The target is the acyl carrier protein MbtL from Mycobacteriales.

Target sequence: MQSTSPDAISAALTEILREDMNVDIRRVTRDSRLVDDVGLDSVAFAVGMVAIEDKLGVALSEEDLLSCDTVGDLEAAILAKIPAEQSNQ

Starting nanobody, numbered sequentially along the chain: QVQLVESGGGMVQPGGSLRLSCAASGFTISSEDSHWVRRAPGKGPEWVSTIYDDGGSTSYADSVEGRFTISRDNAKNTLYLQMNSLKPEDTALYYCAKERPLGGRIPSFYWGQGTQVTVSS

Backbone model:
């Protein structure tokens, strides 16, 4: 499994949600809204942003986050910041 | 132009004390919630403490409650973390984070670069 593939990023984000942001991922989908459905607060996001940079090497800017609402939006923002590599194996 | 600069880290023996500072420029430290978050080697980030924008309410992670005190000095526009009774498991890079006023649905933050705290015998 390549660490930069969309599946690898999705798995890593799921783990960050579960481990670092203390989310019950059993009810979470890509369409789940991070604030309104998952219920994340400022503390969870502060921890989450550090975890994303630490584990995935991505620092999301305010502009990157302005359009984010759902888990899928956050995943897409992360993917857009990661350099493209071999994605078709 | 917004900046947060952490300082006050260093090496200390178990049981010792340190005071971390986070100097803010380009915005007022009291206008939004402020946090300390730490990252230990080989571990994910851990929330440590929050001081709320209501002028004094605070909260702490269980692992540090009773040992750490978050505070701020509005005249100096500076956030502090007083760390007492330090343990080896407190060894980490400590970041201050300040929530930006207004943004999208997800809060965003100003961050410092972190200050290293090492507790070892």
């Amino acid at each position: 499994m390549q660490s930069t593939s969309p599946d690898a990023i999705s798995a890593a984000l799921t783990e960050i949600l579960r481990e670092d942001m203390n989310v019950d991922i059993r009810r979470v989908t890509r369409d789940s809204r991070l604030v309104d459905d998952v219920g994340l607060d400022s503390v969870a996001f502060a921890v989450g942003m550090v975890a994303i940079e630490d584990k995935l090497g991505v620092a999301l800017s305010e502009e990157d986050l302005l359009s984010c609402d759902t888990v899928g939006d956050l995943e897409a923002a992360i993917l857009a910041k990661i350099p493209a590599e071999q994605s078709n194996q | 132009q917004v900046q947060l600069v952490e300082s006050g880290g260093g090496m200390v023996q178990p049981g010792g004390s340190l005071r971390l500072s986070c100097a803010a420029s380009g915005f007022t430290i009291s206008s939004e919630d402020s946090h300390w978050v730490r990252r230990a080697p080989g571990k994910g980030p851990e929330w440590v403490s929050t001081i709320y924008d209501d002028g004094g309410s605070t909260s702490y992670a269980d692992s540090v409650e009773g040992r750490f005190t978050i505070s701020r000095d509005n005249a100096k526009n500076t956030l502090y973390l007083q760390m007492n009774s330090l343990k080896p498991e407190d060894t980490a890079l400590y970041y201050c984070a300040k929530e930006r006023p207004l943004g999208g649905r997800i809060p965003s933050f100003y961050w410092g670069q972190g200050t290293q705290v090492t507790v070892s015998s």

All structures and binding outcomes here are computed predictions, and none has been measured.

## Design 1: R105K

Does R105K push the binder's predicted affinity up or down?

Neither direction, it seems. In the binder's CDR3 loop, R105 forms salt bridges with target D36 and D69 and rests against D69. Lysine keeps these contacts, suggesting that either long, positive side chain suits this acidic patch. The starting design remains the current lead.

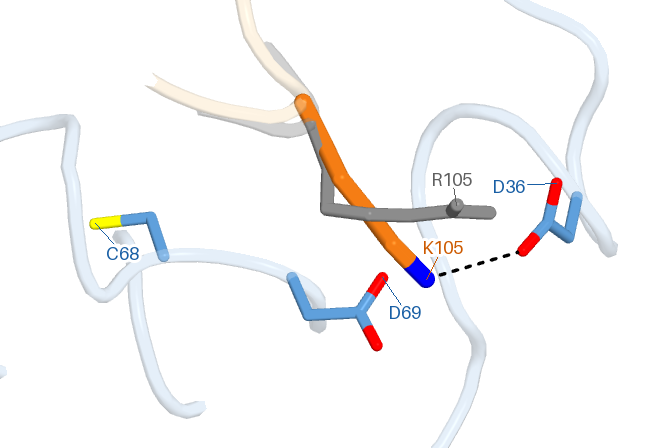
R105K beside target D36, C68 and D69, with the old side chain gray, the new one orange and target residues blue. Here and below, any dashes link polar atoms that lie close in one sampled model; the text follows the consensus of the predictions, so the two can differ.

## Design 2: G104W

Would the G104W variant be a stronger or a weaker candidate for binding?

Weaker, the prediction says. G104 in CDR3 only grazes target L66, and with tryptophan the binder cannot be placed reliably. The large ring may lack room, or the loop may need glycine's backbone freedom. The swap is dropped.

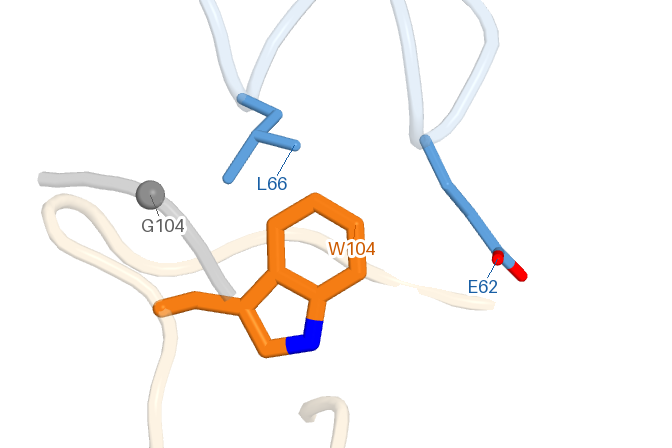
G104W with target E62 and L66.

## Design 3: I106Y

Is I106Y expected to raise, lower or preserve binding?

It lowers predicted binding. I106 in CDR3 nestles against a hydrophobic patch formed by target L34, F45 and C68, while the tyrosine variant yields no dependable complex. A larger, rigid ring with a polar hydroxyl plausibly fits this patch poorly. I106 stays.

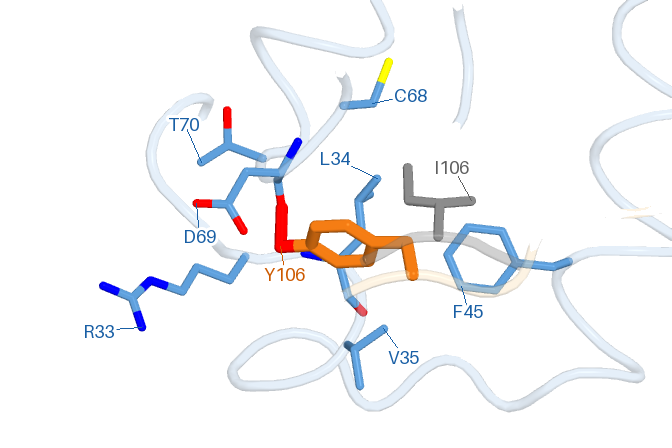
I106Y among target residues including L34, F45 and C68.

## Design 4: R100N+F109M

Hypothetically, would R100N+F109M make this binder worse or better?

Worse, as computed. Within CDR3, R100 makes a salt bridge with target E62, and F109 lies against target S42, F45 and A46. The new contacts are uncertain. Asparagine gives up charge and reach, and methionine gives up a flat ring, so either could be responsible. Neither is kept.

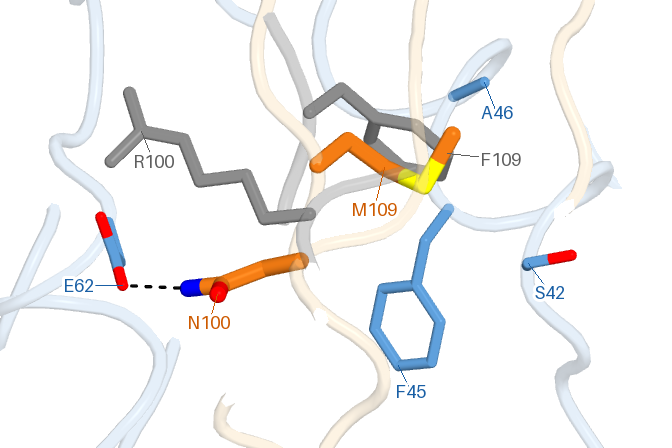
R100N+F109M with target S42, F45, A46 and E62.

## Design 5: R100W+I106L

In your opinion, does R100W+I106L move the modelled affinity up or down?

Down, and no trustworthy arrangement emerges. Tryptophan cannot reproduce binder R100's charge pairing with target E62. Leucine remains hydrophobic but branches differently from isoleucine, which may spoil the fit against target L34, F45 and C68. The effects cannot be separated, and the current lead stands.

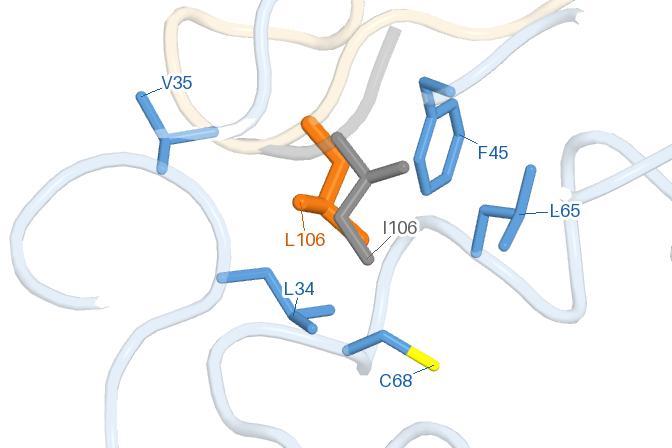
The I106L swap with target L34, V35, F45, L65 and C68.

## Design 6: F109I

Is the F109I variant a stronger or a weaker candidate?

Weaker, by prediction. The binder's phenylalanine meets target S42, F45 and A46, but where isoleucine would sit is unresolved. Hydrophobicity alone seems insufficient, perhaps because a shorter, branched side chain cannot cover the surface that a ring does. F109 is retained.

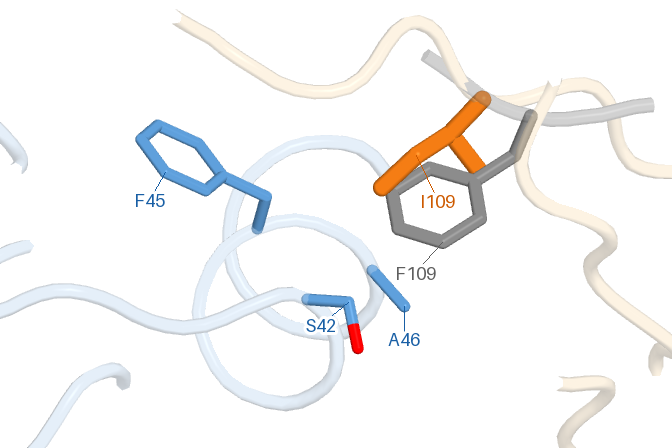
F109I with target S42, F45 and A46.

## Design 7: T50Y

Does T50Y raise, lower or preserve computed binding?

It roughly preserves it. T50 in CDR2 only brushes target V43, whereas tyrosine settles against it. Binder P107 also gains contact with target S42, and binder F109 with target M49, but binder H35 loses its hydrogen bond to target S42. The added packing and lost bond may offset each other, and the swap is not carried forward.

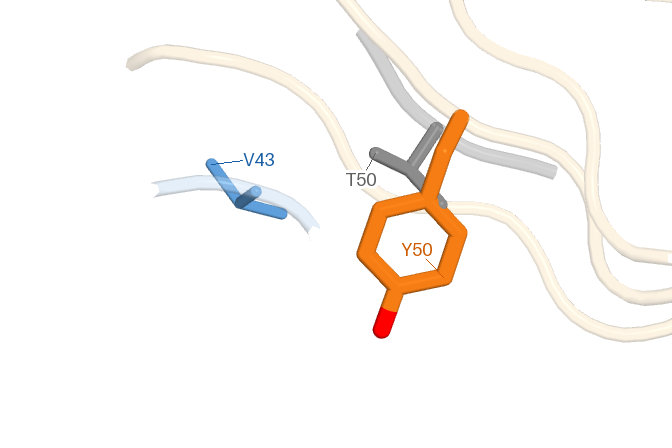
T50Y beside target V43.

## Design 8: G103R

Would you expect G103R to make binding worse or better?

Far better, in the prediction. G103 in CDR3 scarcely reaches target E62 and L66. Arginine lies against L66, although binder H35 loses its packing with target V43. Arginine's hydrocarbon stem probably suits the leucine while its positive tip complements the acidic surroundings. This design becomes the current lead.

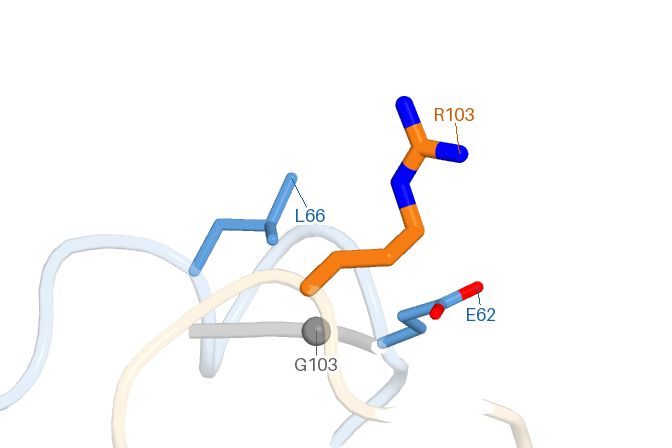
G103R with target E62 and L66.

## Design 9: R105D+S108R

Which way does R105D+S108R push predicted affinity?

Sharply down, leaving the binding geometry undetermined. Aspartate puts a negative charge where binder R105 pairs with target D36 and D69, inviting repulsion. The binder's small S108 sits against target E62, where arginine might be too bulky despite its favorable charge. Either or both could matter, and both are discarded.

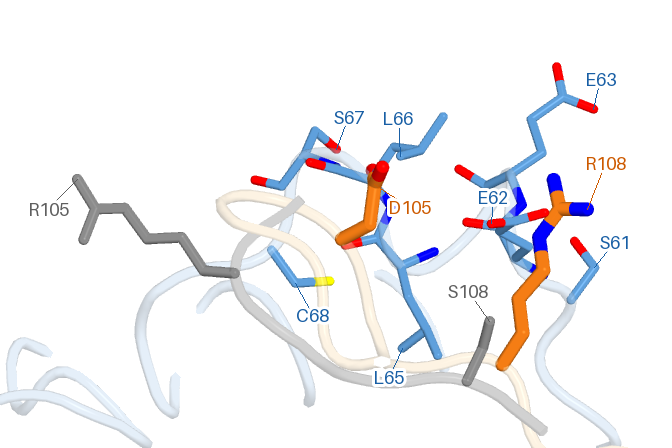
R105D+S108R laid onto the earlier design's pose, with target residues including E62, L65, L66 and C68.

## Design 10: P107L

Would P107L give a stronger or a weaker candidate?

A much weaker one, as modelled. P107 in CDR3 leans on target F45, and the leucine variant finds no convincing placement. Proline restricts the backbone, so it may hold the neighboring binder residues I106 and F109 in position as well as making its own contact. P107 stays.

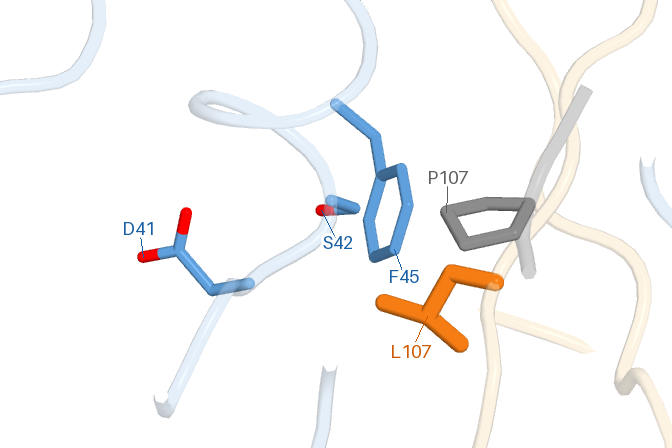
P107L with target D41, S42 and F45.

## Design 11: F109T

Does F109T raise, lower or preserve expected binding?

It lowers it greatly. In the current lead, F109 presses against target F45 and A46, and no reliable contacts can be assigned to threonine. A small, partly polar side chain would probably leave that nonpolar surface poorly covered. The swap is set aside.

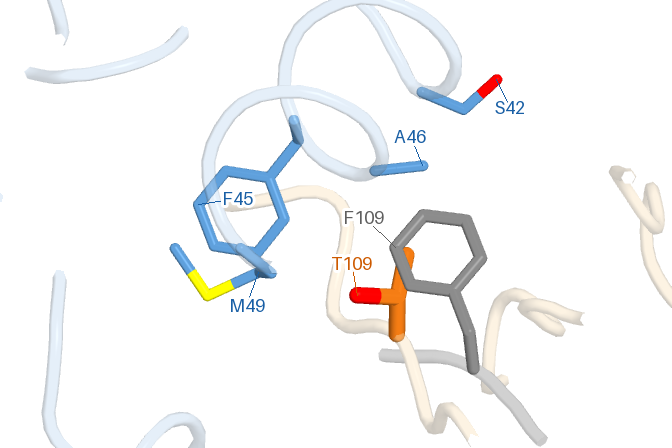
F109T with target S42, F45, A46 and M49.

## Design 12: F109P

Hypothetically, is the binder worse or better with F109P?

Far worse by computation, with no settled bound structure. Proline removes the ring that meets target F45 and A46, and may also distort the loop. Isoleucine, threonine and proline all lack a broad aromatic face, the simplest shared explanation for their results here. The current lead is unchanged.

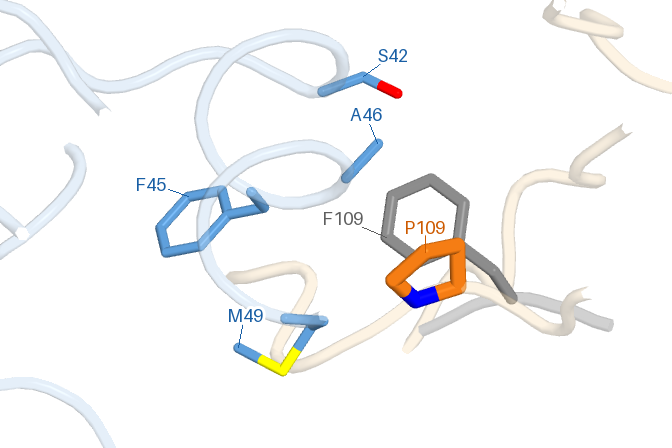
F109P laid onto the earlier design's pose, with target S42, F45, A46 and M49.

## Design 13: I106W

Would you say I106W sends the computed affinity up or down?

Steeply down. In the current lead, I106 fits among target L34, F45, L65 and C68, whereas the tryptophan variant's position is uncertain. Together with I106Y, this suggests that the patch has little room for a large aromatic ring. The swap is rejected.

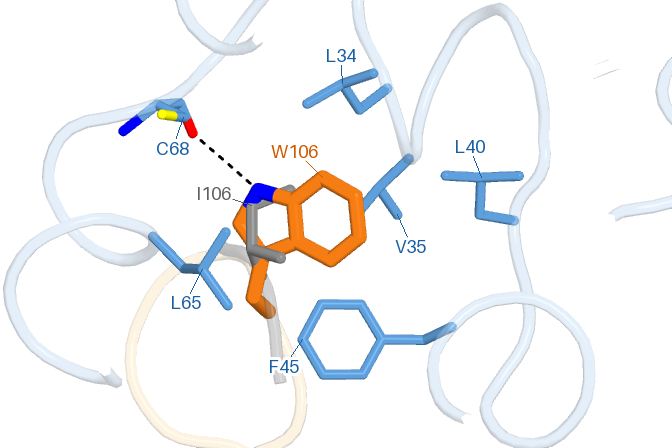
I106W among target residues including L34, F45, L65 and C68.

## Design 14: I106S

Would the I106S variant be a stronger or a weaker binder?

Far weaker, the prediction indicates, and it gives no credible complex. Serine is short and polar, so it probably cannot replace isoleucine against target L34, F45, L65 and C68. Since both larger and smaller replacements fare badly, the site appears to need a matched hydrophobic shape. I106 is kept.

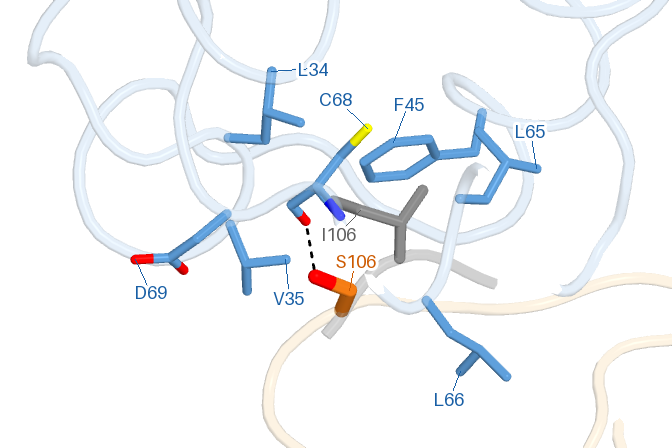
I106S with nearby target residues, including L34, F45, L65 and C68.

## Design 15: E32G+R105K

Is E32G+R105K predicted to raise, lower or preserve binding?

It raises it. Binder position 32, in CDR1, has no lasting target contact before or after. Binder K105 keeps the salt bridge to target D36 but loses arginine's contacts with target D69. Elsewhere, binder H35 regains contact with target V43, and binder F109 with target S42.

R105K alone is neutral in the starting design, which hints at an indirect contribution from E32G, perhaps through loop flexibility or less negative charge near an acidic target. E32G is not tested alone, however, so the gain belongs to the pair. Both join G103R in the current lead.

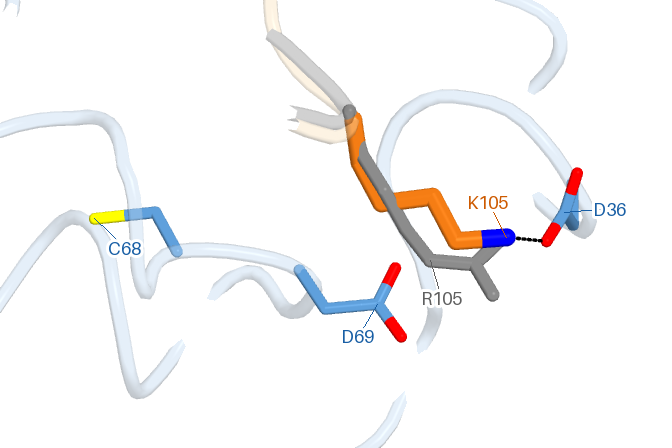
The R105K swap with target D36, C68 and D69.

## Design 16: P107T

Would P107T make modelled binding worse or better?

Much worse. The binder's proline rests against target F45, while the threonine variant cannot be positioned with any certainty. Hydrophobic leucine and polar threonine both do poorly here, supporting the inference that proline's ring and backbone constraint matter. The current lead stands.

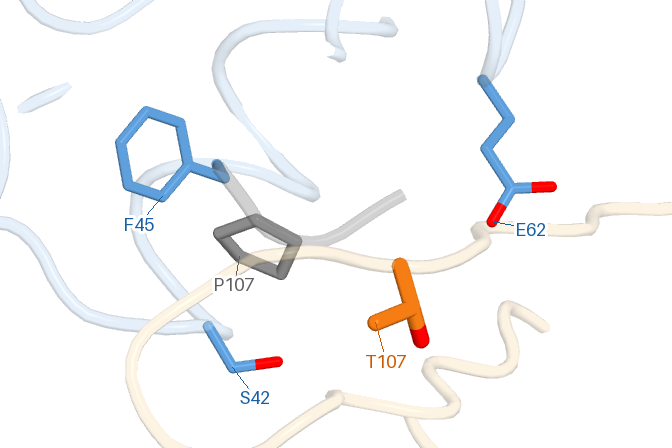
P107T laid onto the earlier design's pose, with target S42, F45 and E62.

## Design 17: D53P

Do you think D53P pushes predicted affinity up or down?

Up. Neither aspartate nor proline at this CDR2 position makes a persistent target contact, so the contacts do not explain the gain. Proline might stiffen the loop, or removing a negative charge might ease the approach to an acidic target. The swap is carried forward.

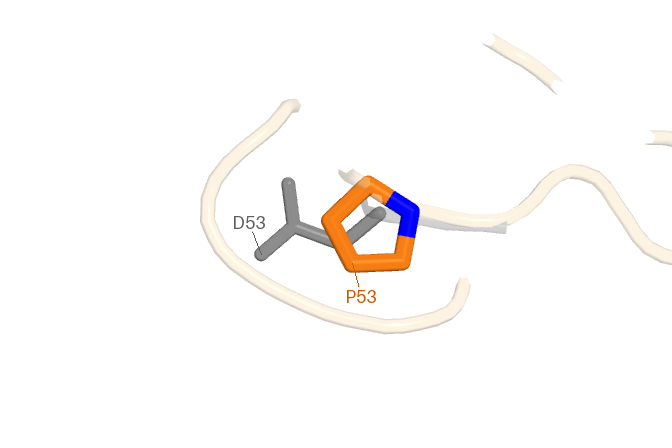
D53P, with no target residue close enough to be drawn.

## What this target wants

The best design overall is E32G+D53P+G103R+R105K, which ranks far above the start and has a confidently predicted interface.

Final sequence: QVQLVESGGGMVQPGGSLRLSCAASGFTISSGDSHWVRRAPGKGPEWVSTIYPDGGSTSYADSVEGRFTISRDNAKNTLYLQMNSLKPEDTALYYCAKERPLRGKIPSFYWGQGTQVTVSS

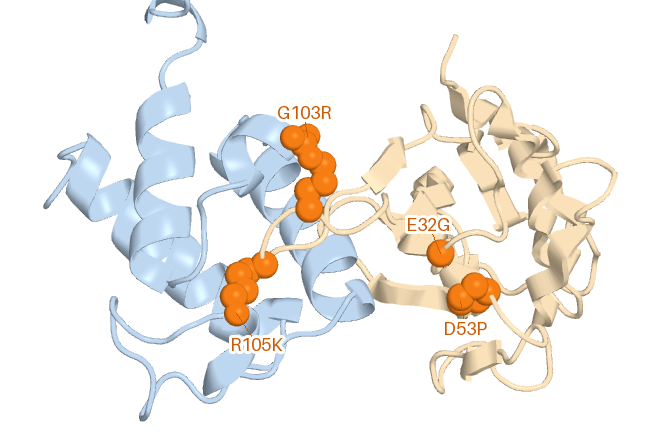
The whole final complex, with the target pale blue, the binder pale orange and side chains that differ from the start as orange spheres.

The predictions favor a closely fitted hydrophobic center in CDR3. It takes isoleucine at 106 against target L34, F45, L65 and C68, proline at 107 against target F45, and phenylalanine at 109 against target S42, F45 and A46.

Around that center, they favor long, positive side chains. In the final complex, binder R100 and R103 both form salt bridges with target E62, and R103 also lies against target L66. Binder position 105 accepts lysine or arginine beside target D36 and D69. Away from the contacts, they favor proline at binder position 53 and, alongside K105, glycine at 32.

Other binder positions support the modelled interface, though no swap tests them. H35 and E99 hydrogen-bond to target S42. In the binder's framework, R39 pairs with target D54, while P45, W47 and W111 cover a surface that includes target V43, A46, V47 and V50.

The predictions disfavor large aromatics or serine at binder position 106, replacing P107, removing the aromatic ring at 109, and tryptophan at 104. Losing the positive charge at 100, reversing it at 105 and enlarging S108 also look risky, although that evidence comes only from paired swaps.